# Substitutions at the interface of a minibinder and a bacterial lysozyme inhibitor

The target is a bacterial lysozyme inhibitor, and the sequence used here may represent one domain of the protein.

Target sequence: MYWLIAFLAFIFPGRSFADGYTAYYRCNGTQEASLTVKDNKLSMVVGLSKFNRQLDTYRFKEKGIEVVMQRAASDDNSEAIMSFIMPDVNNMTLLVKNNGYIIVKTTCWLTKTDKQ

The site consists of β-strands and adjoining loops. The target's strands present nonpolar and aromatic side chains, including Y21, A23, L35, V37, Y58, F60 and I65, along with a polar stretch from K112 to K115. Its loops contribute N40 and the segment from P87 to N90.

The binder is a helical minibinder of 70 residues with this starting sequence: QDPKLSEEEFNRRQFTFALFQAEANSVLGGKKPGEWTPEDIEFVDRLVERYRKKSGPEAAEAFKAQLEAQ

Predicted starting complex, target first:
């Protein structure tokens, strides 16, 4: 009983979606990426580029979720896609396009997760 | 045990919970539970079951309660 109460209190007041969490990934080919979830919104960094202005778009797949964002700067044709095979967030597929060209397509693994 | 290891597992679970919650929001929008259609209810049932598979029945009940409290 007390264990469940502590868990629920943990979720609601101090650990709600007002708090953000960032998952950091290391990828093949020296790529690094991160995904931040805060207030039911996603933002993404691939290398030094931020992708957080465009669609907070999720696409359901039978087994997972695909997070698709465009770079925050306007008029930029850069797009980053993180794909997770749920329920596992330890591994994800990263795809980055620039002006229609795929410049990154790689597999990544979780290195750490921090509270924001 | 190692408090840093426990903290990392905790953060990973919270990130996963937050990602599932964001998925729910992307489908339900700002609807309150009383506004859910039968299709929305079926989606919630499936989403909660996916979460249960990953996080266990107690966590799934907490997740479902969170969705219903919105």
């Amino acid at each position: 009983m007390y264990w469940l109460i502590a868990f629920l209190a943990f979720i609601f007041p101090g650990r709600s979606f007002a708090d953000g969490y960032t998952a950091y990934y290391r990828c093949n080919g020296t790529q690094e990426a991160s995904l931040t979830v805060k207030d039911n919104k996603l933002s993404m960094v691939v290398g030094l580029s931020k992708f957080n202005r465009q669609l907070d778009t999720y696409r359901f797949k039978e087994k997972g979720i695909e997070v698709v964002m465009q770079r925050a700067a306007s008029d930029d044709n850069s797009e980053a896609i993180m794909s997770f095979i749920m329920p596992d967030v330890n591994n994800m597929t990263l795809l980055v396009k620039n002006n229609g060209y795929i410049i990154v397509k790689t597999t990544c693994w979780l290195t750490k997760t921090d509270k924001q | 045990q190692d408090p840093k290891l426990s903290e990392e597992e905790f953060n990973r679970r919270q990130f996963t919970f937050a990602l599932f919650q964001a998925e729910a929001n992307s489908v339900l929008g700002g609807k309150k539970p009383g506004e859910w259609t039968p299709e929305d209810i079926e989606f919630v049932d499936r989403l909660v079951e996916r979460y249960r598979k990953k996080s266990g029945p107690e966590a799934a009940e907490a997740f479902k309660a969170q969705l219903e409290a919105q």

All structures are predicted, and every binding outcome is inferred from them rather than measured. Each variant is built on and compared with the current lead, the best design up to that point. Target residues are identified as such, and all others belong to the binder.

## Helix 2 and the target's P87 loop

With D2P and R50D in place, predicted binding is stronger than for the starting design. Position 2 lies in a loop and makes no lasting target contact as either residue. In helix 2, R50 only grazes target F60 and M86, whereas the shorter D50 rests against target I65. The binder also moves, separating L19 from target M86 and E23 from target I65. The gain cannot be assigned to either substitution alone, and both are carried forward in the current lead.

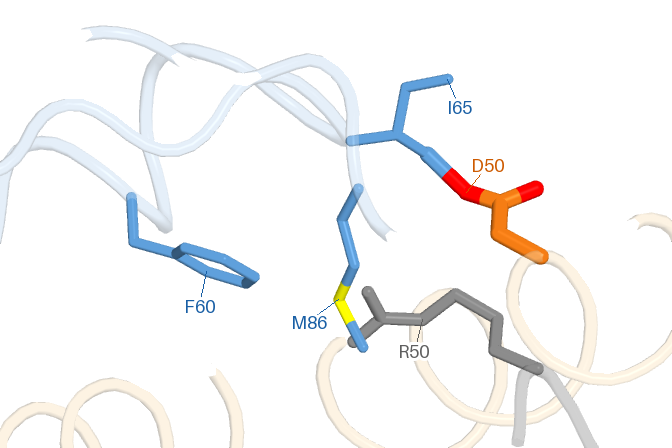
R50D is shown with the old side chain in gray, the new one in orange, and target F60, I65 and M86 in blue. These views use one predicted model apiece and draw its polar contacts as dashes; the text goes by what most predictions agree on, which may be fewer bonds.

The variant combining P2R and K54I is predicted to be neutral for binding. Position 2 remains free of the target. In helix 2, K54 meets only target P87, while the branched, nonpolar I54 also reaches target M86 and D88. In the altered pose, F20 trades target P87 for target I65, and E23 and F43 meet target Y58. The broader contact brings no evident net benefit, so the current lead is retained.

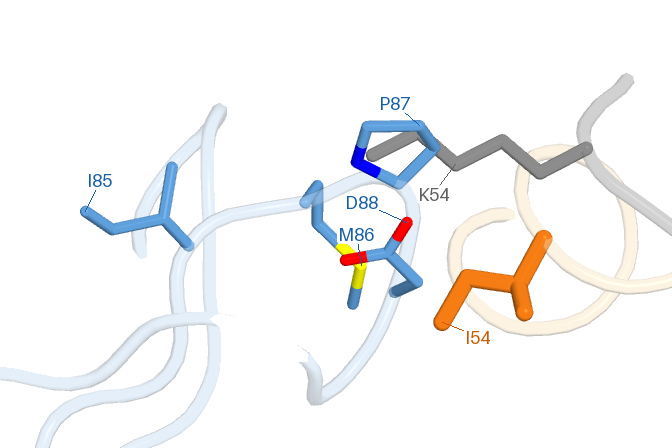
K54I is shown beside target I85, M86, P87 and D88.

## Helix 1 and the target's strands

Carrying E8I and S26N, the binder is severely impaired in predicted binding relative to the current lead. Both helix 1 positions are marginal contacts beforehand, with E8 brushing target K112 and S26 brushing target T57. The variant cannot be placed reliably on the target. Removing a negative charge near a lysine may contribute, but such light contacts do not explain so large a loss, and neither substitution is tested alone.

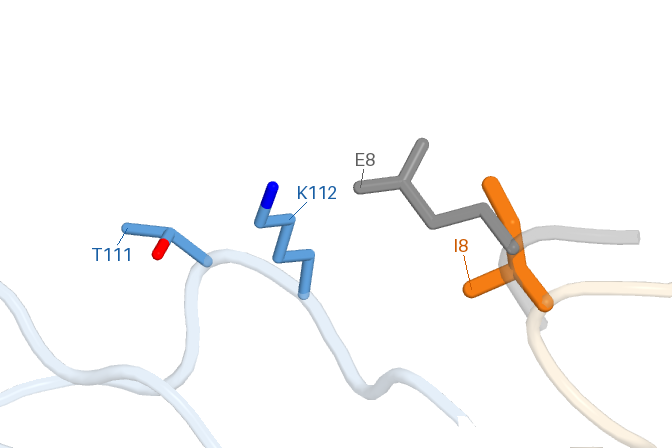
E8I is shown near target T111 and K112.

With F15N in place, binding is predicted to be far weaker than for the current lead. F15 projects from helix 1 into a largely hydrophobic patch formed by target Y21, A23, L35, V37, V89 and T113. With asparagine there, no dependable binding pose emerges. The small polar amide probably cannot cover this surface, and burying it would cost hydrogen bonds to water.

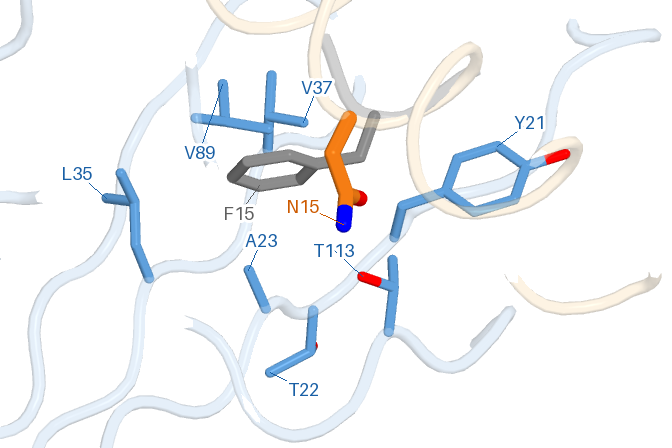
F15N is laid onto the earlier design's pose, among target Y21, A23, L35, V37, V89 and T113.

## Nonpolar positions across the helices

The pairing of L47G and Y51F is computed to destabilize binding. In the current lead, these helix 2 residues lie against target M86 and P87, respectively. G47 keeps no stable contact, and F51 only skims target F7, although the binder's new position returns L19 to target M86. Glycine removes a nonpolar side chain and tends to loosen helices, which offers a plausible cause, but loss of the tyrosine hydroxyl may also matter.

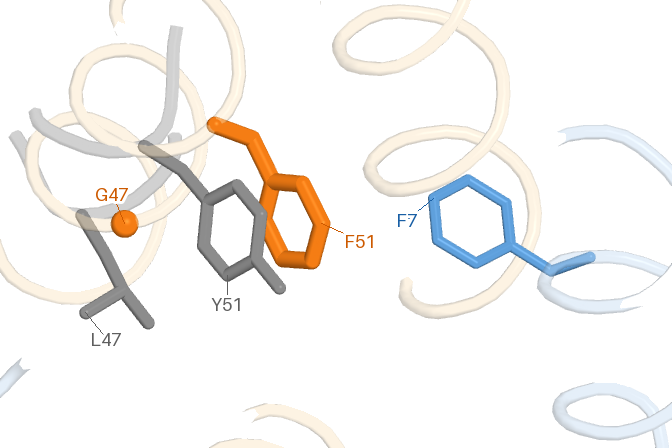
Y51F and L47G are shown with target F7, with the old binder laid onto the new pose.

Carrying F15L, the binder is expected to bind far less well than the current lead. The phenylalanine's contacts around target Y21, L35 and V37 give way to a complex with no well-defined pose. Because leucine is both nonpolar and favorable in helices, the result suggests that hydrophobicity alone is insufficient and that this patch needs the size or flat face of the ring.

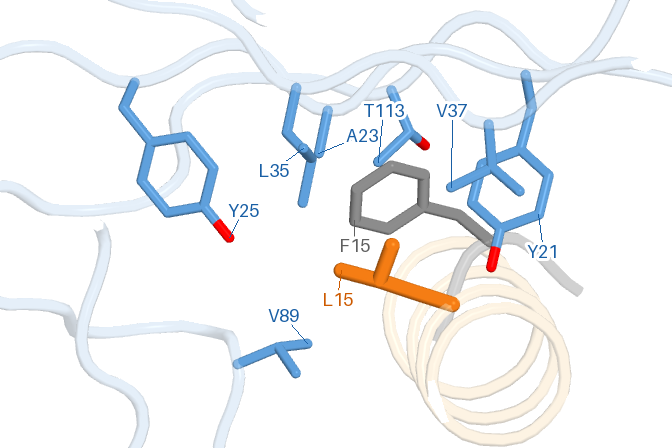
F15L is shown among target Y21, A23, Y25, L35, V37, V89 and T113.

With A62W in place, modelled binding is weaker than for the current lead. A62, in helix 3, has no persistent target contact in that design, and the much larger tryptophan achieves only a glancing one with target F12. The indole thus adds bulk with little packing in return, although the contacts do not show why binding should decline.

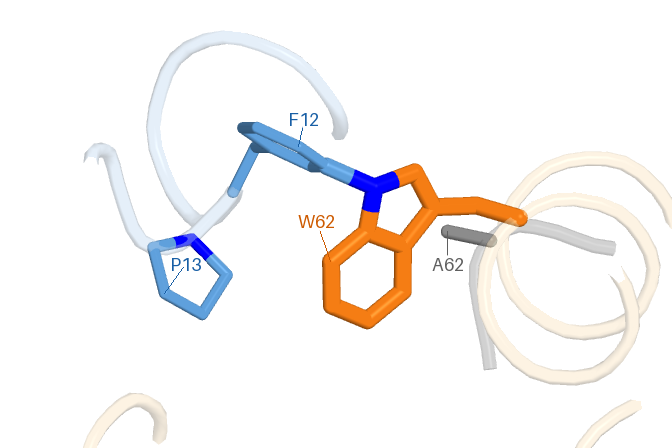
A62W is shown near target F12 and P13, with the old binder laid onto the new pose.

## The surfaces around target Y58 and Y21

Together, E23I and K54I are predicted to stabilize binding. In helix 1, E23 lies against the nonpolar target residues V67 and M69, whereas I23 meets the ring of target Y58. I54 again extends the lysine's contact with target P87 to target M86 and D88. As the binder resettles, A22 reaches target L42, F43 reaches target Y58 and R46 reaches target F60, while F20 leaves target P87.

The earlier variant containing K54I is neutral, so removing a carboxylate from nonpolar surroundings at position 23 is a reasonable explanation. That variant also contains P2R, however, and the two isoleucines may act jointly. Both join D2P and R50D in the current lead.

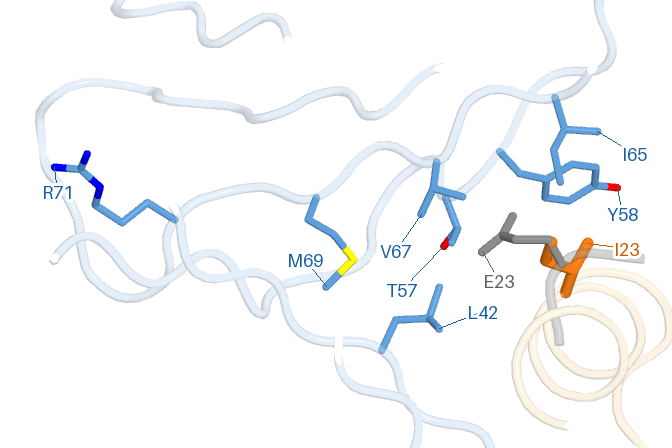
E23I is shown with target L42, Y58, I65, V67 and M69.

Carrying R12Y and F15L, the binder is impaired in computed binding relative to this new lead. In helix 1, Y12 preserves the arginine's contact with target L110 and adds packing against target V89 and a hydrogen bond to its backbone. L15 contacts target Y21, T22, A23 and T113 but no longer reaches target L35, V37 or V89. E8 also loses its contact with target K112 and its hydrogen bonds to target T113. Leucine permits a defined pose in this setting, but its incomplete coverage of the patch probably contributes to the decline.

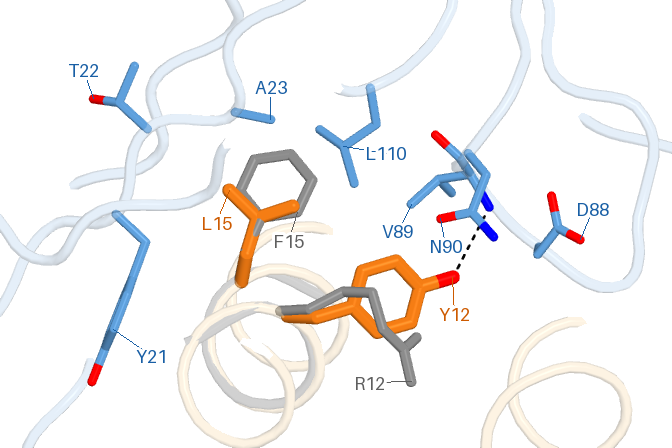
F15L and R12Y are shown with target Y21, T22, A23, V89 and L110.

With Q21D and R46M in place, predicted binding is about the same as for the current lead. Q21, in helix 1, makes slight contact with target N40, while D21 forms a salt bridge with target R15. In helix 2, M46 retains the arginine's packing against target F60 but cannot reproduce its hydrogen bond to the backbone of target K61. The gain and loss may cancel, or both may be minor. Neither substitution is kept.

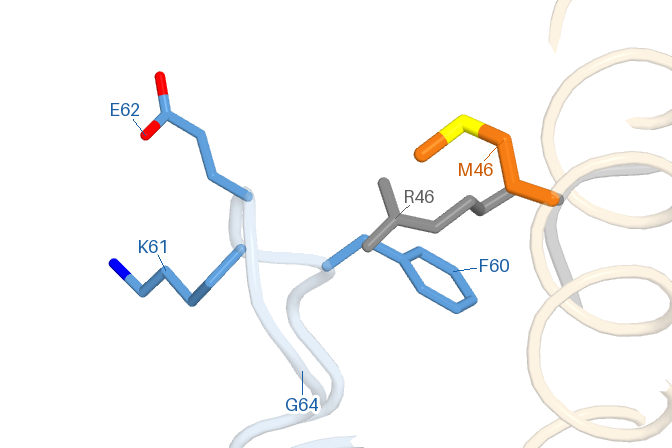
R46M is shown beside target F60, K61, E62 and G64.

## The target's T113 strand and the middle of helix 1

The variant with E8K and Y51R is modelled as strongly destabilizing for binding. In the current lead, E8 lies against target K112 and T113 and forms hydrogen bonds to both the backbone and side chain of that threonine. K8 merely brushes target T111. Position 51 goes from no lasting contact to a faint one with target F10. The pose also changes, bringing F20 back to target P87 and drawing I54 away from target D88. Lost hydrogen bonds and repulsion from target K112 are plausible causes, though Y51R may share responsibility.

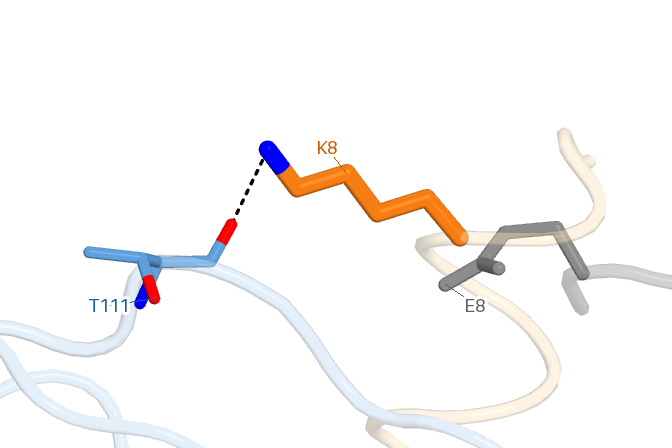
E8K is shown near target T111, with the old binder laid onto the new pose.

Carrying N11Q and F17M, both in helix 1, the binder has lower predicted affinity than the current lead. N11 fits against target Y21 and T113 and forms a hydrogen bond to the latter's backbone. The longer Q11 has a backbone-mediated hydrogen bond with target T113 but lacks that packing. M17 gains a contact with target F17, where binder F17 has no regular partner. The binder shifts so that F15 meets target T22, while E8 loses target K112 and its hydrogen bonds to target T113. The new packing apparently fails to offset the disruption along this strand.

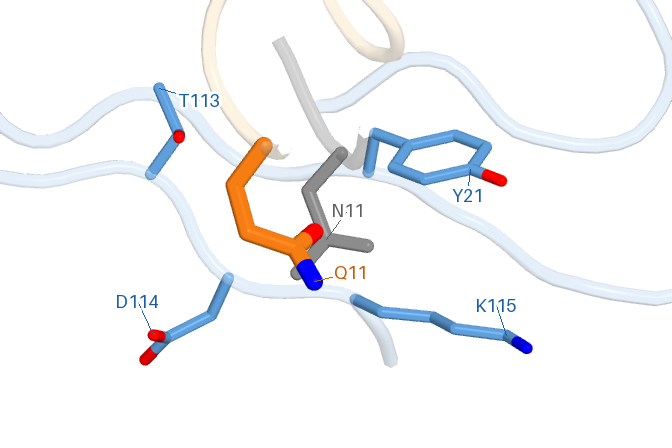
N11Q is shown with target Y21, T113, D114 and K115.

With E8N in place, binding is expected to be about as strong as for the current lead, which is retained. Asparagine keeps the hydrogen bond to the backbone of target T113, while giving up the bond to its side chain and the packing against target K112 and T113. This single substitution indicates that a negative charge is dispensable at position 8, and suggests that the backbone hydrogen bond is the more useful of the glutamate's interactions.

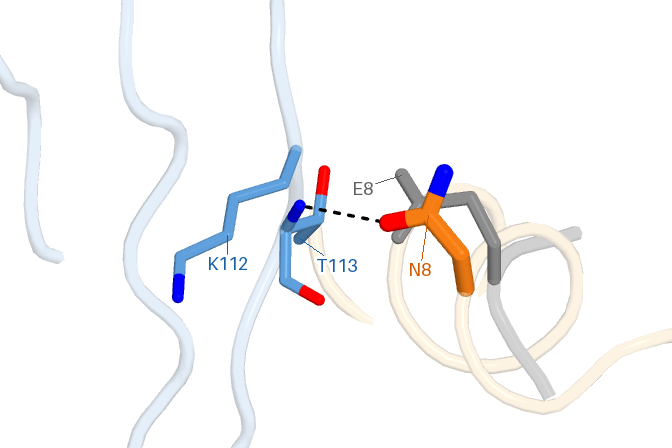
E8N is shown beside target K112 and T113.

The substitution F15D is predicted to be highly destabilizing for binding. F15 still spans the patch from target Y21 to target V89, whereas the aspartate variant has no reliable placement. As with asparagine and leucine, loss of the ring probably leaves the patch poorly covered, and burying a carboxylate among nonpolar side chains would add a further penalty.

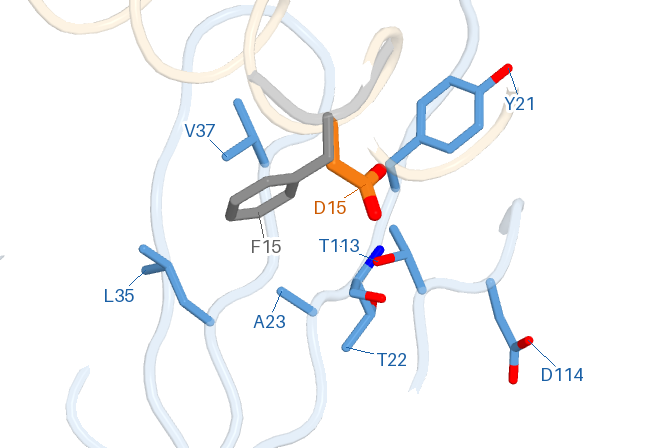
F15D is laid onto the earlier design's pose, among target Y21, A23, L35, V37 and T113.

Carrying F17V and F20H, the binder falls below the current lead in modelled binding. Position 17 has no sustained target contact before or after. One helical turn along, F20 rests on target I65, whereas the more polar H20 lies against target M86 and P87. In the accompanying movement, L19 gains target M86, N25 loses target N40 and I54 loses target D88. Histidine may be a poorer partner for the target's isoleucine, but valine's low helix propensity could also play a part.

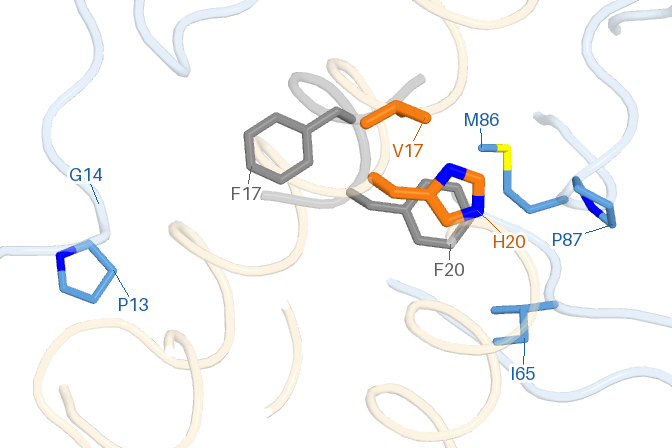
F20H and F17V are shown with target P13, G14, I65, M86 and P87.

With N11E and F17Q in place, computed binding is weaker than for the current lead. E11 barely reaches target T113, giving up the asparagine's packing and backbone hydrogen bond, and position 17 remains unengaged. Q14 gains a hydrogen bond to target Y21, but E8 again loses target K112 and its bonds to target T113. Both longer residues tried at position 11 accompany this disruption, suggesting that asparagine's length suits the site, although both variants also alter F17.

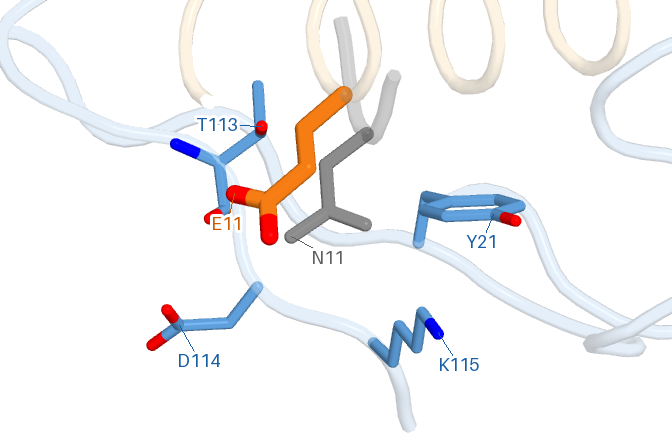
N11E is shown with target Y21, T113, D114 and K115.

## The target's loops and the interface rim

The substitution I54F is computed to stabilize binding. Phenylalanine preserves the isoleucine's contacts with target M86, P87 and D88 and extends to target I65 and V89, while D50 regains target I65. The larger ring appears to bridge nonpolar side chains on the loop and the nearby strand, a span that neither lysine nor isoleucine covers. As the only substitution in this variant, I54F accounts for the gain and is carried into the current lead.

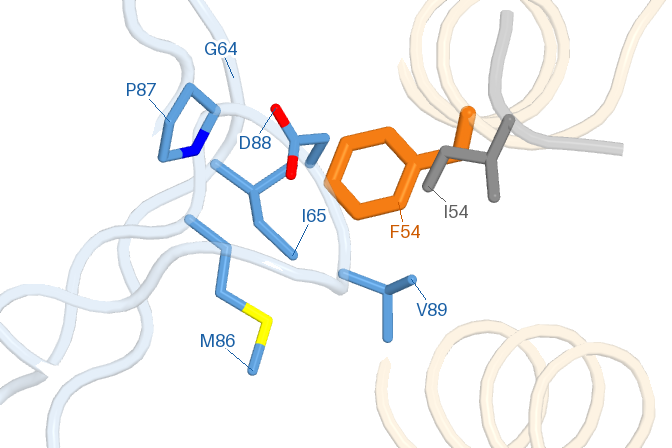
I54F is shown among target I65, M86, P87, D88 and V89.

Carrying N25S and F63V, the binder is impaired in predicted binding relative to the current lead. Position 25, in helix 1, contacts target N40 as either residue. In helix 3, V63 meets target F7, whereas F63 has no stable target partner. The binder reorients, bringing L19 to target M86, S26 to target Y58 and L47 to target F60. Target Y58 meanwhile loses its packing with F43 and L47 and its hydrogen bond with D50. F63 may help support the helical bundle, but the effects of the two substitutions cannot be separated.

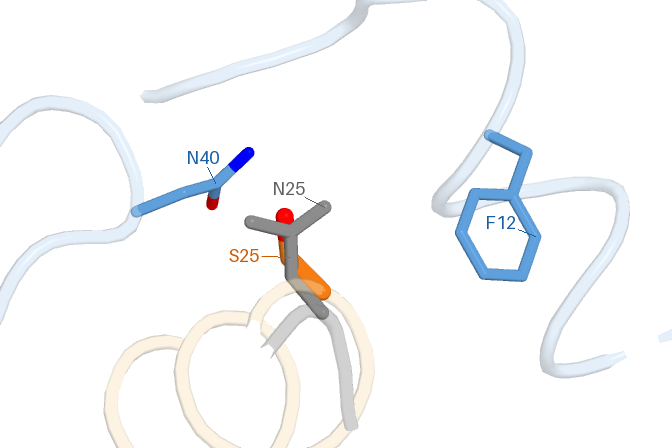
N25S is shown with target F12 and N40, with the old binder laid onto the new pose.

With Q14K in place, predicted binding is essentially unchanged, and the current lead stands. Both side chains extend from helix 1 to lie against target Y21. Their methylene groups can probably make a similar contact, regardless of whether the tip is an amide or a charged amine.

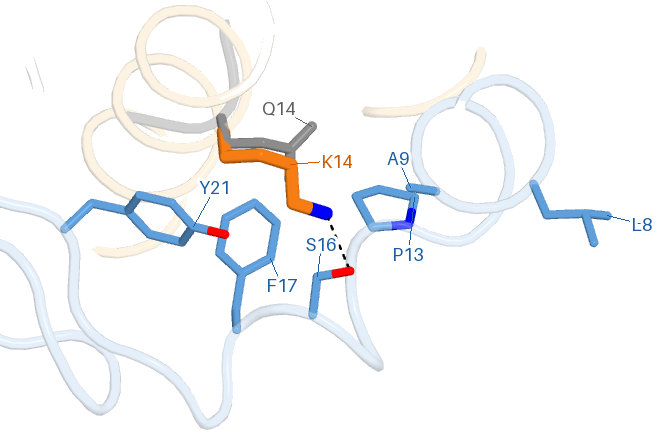
Q14K is shown with target Y21 and nearby target residues, including P13, S16 and F17.

## The complete interface

The best design in the series is the I54F variant, which differs from the start by D2P, E23I, R50D and K54F. Its interface is modelled with confidence, and its predicted binding is far stronger than that of the starting design.

Final sequence: QPPKLSEEEFNRRQFTFALFQAIANSVLGGKKPGEWTPEDIEFVDRLVEDYRKFSGPEAAEAFKAQLEAQ

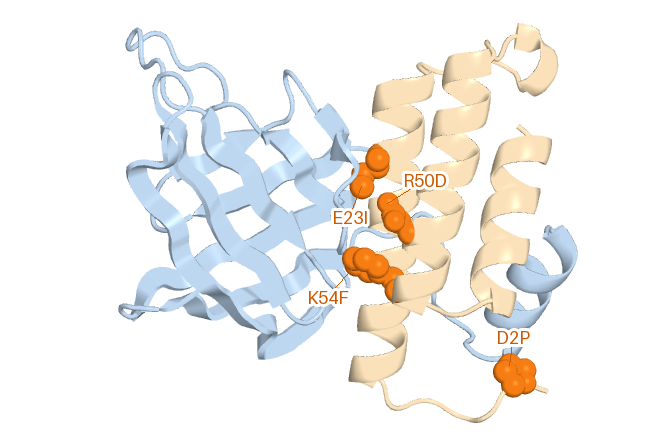
The final complex is shown with the target in pale blue, the binder in pale orange, and side chains that differ from the start as orange spheres.

The predictions favor a binder with two aromatic anchors. F15 covers target Y21, A23, L35, V37, V89 and T113, and F54 links target I65 to the segment from target M86 to V89. Further nonpolar packing comes from L19, F20, I23, F43 and L47 over target L42, Y58, F60, I65 and V67, with D50 supplying a hydrogen bond to target Y58. The individual contributions of these supporting residues are less certain.

At the target's T113 strand, the predictions favor polar side chains that can hydrogen-bond to the backbone: glutamate or asparagine at position 8, and asparagine at position 11. Position 14 accepts glutamine or lysine, and positions 21 and 46 tolerate the pair of substitutions tried.

The clearest change to avoid is a smaller or polar residue at position 15, and tryptophan at position 62 is also disfavored. Paired substitutions argue more tentatively against isoleucine or lysine at position 8, longer side chains at 11, histidine at 20, glycine at 47 and valine at 63. In these models, contacts added at the rim do not make up for weakening the hydrophobic core of the interface or the hydrogen bonds to the target's backbone.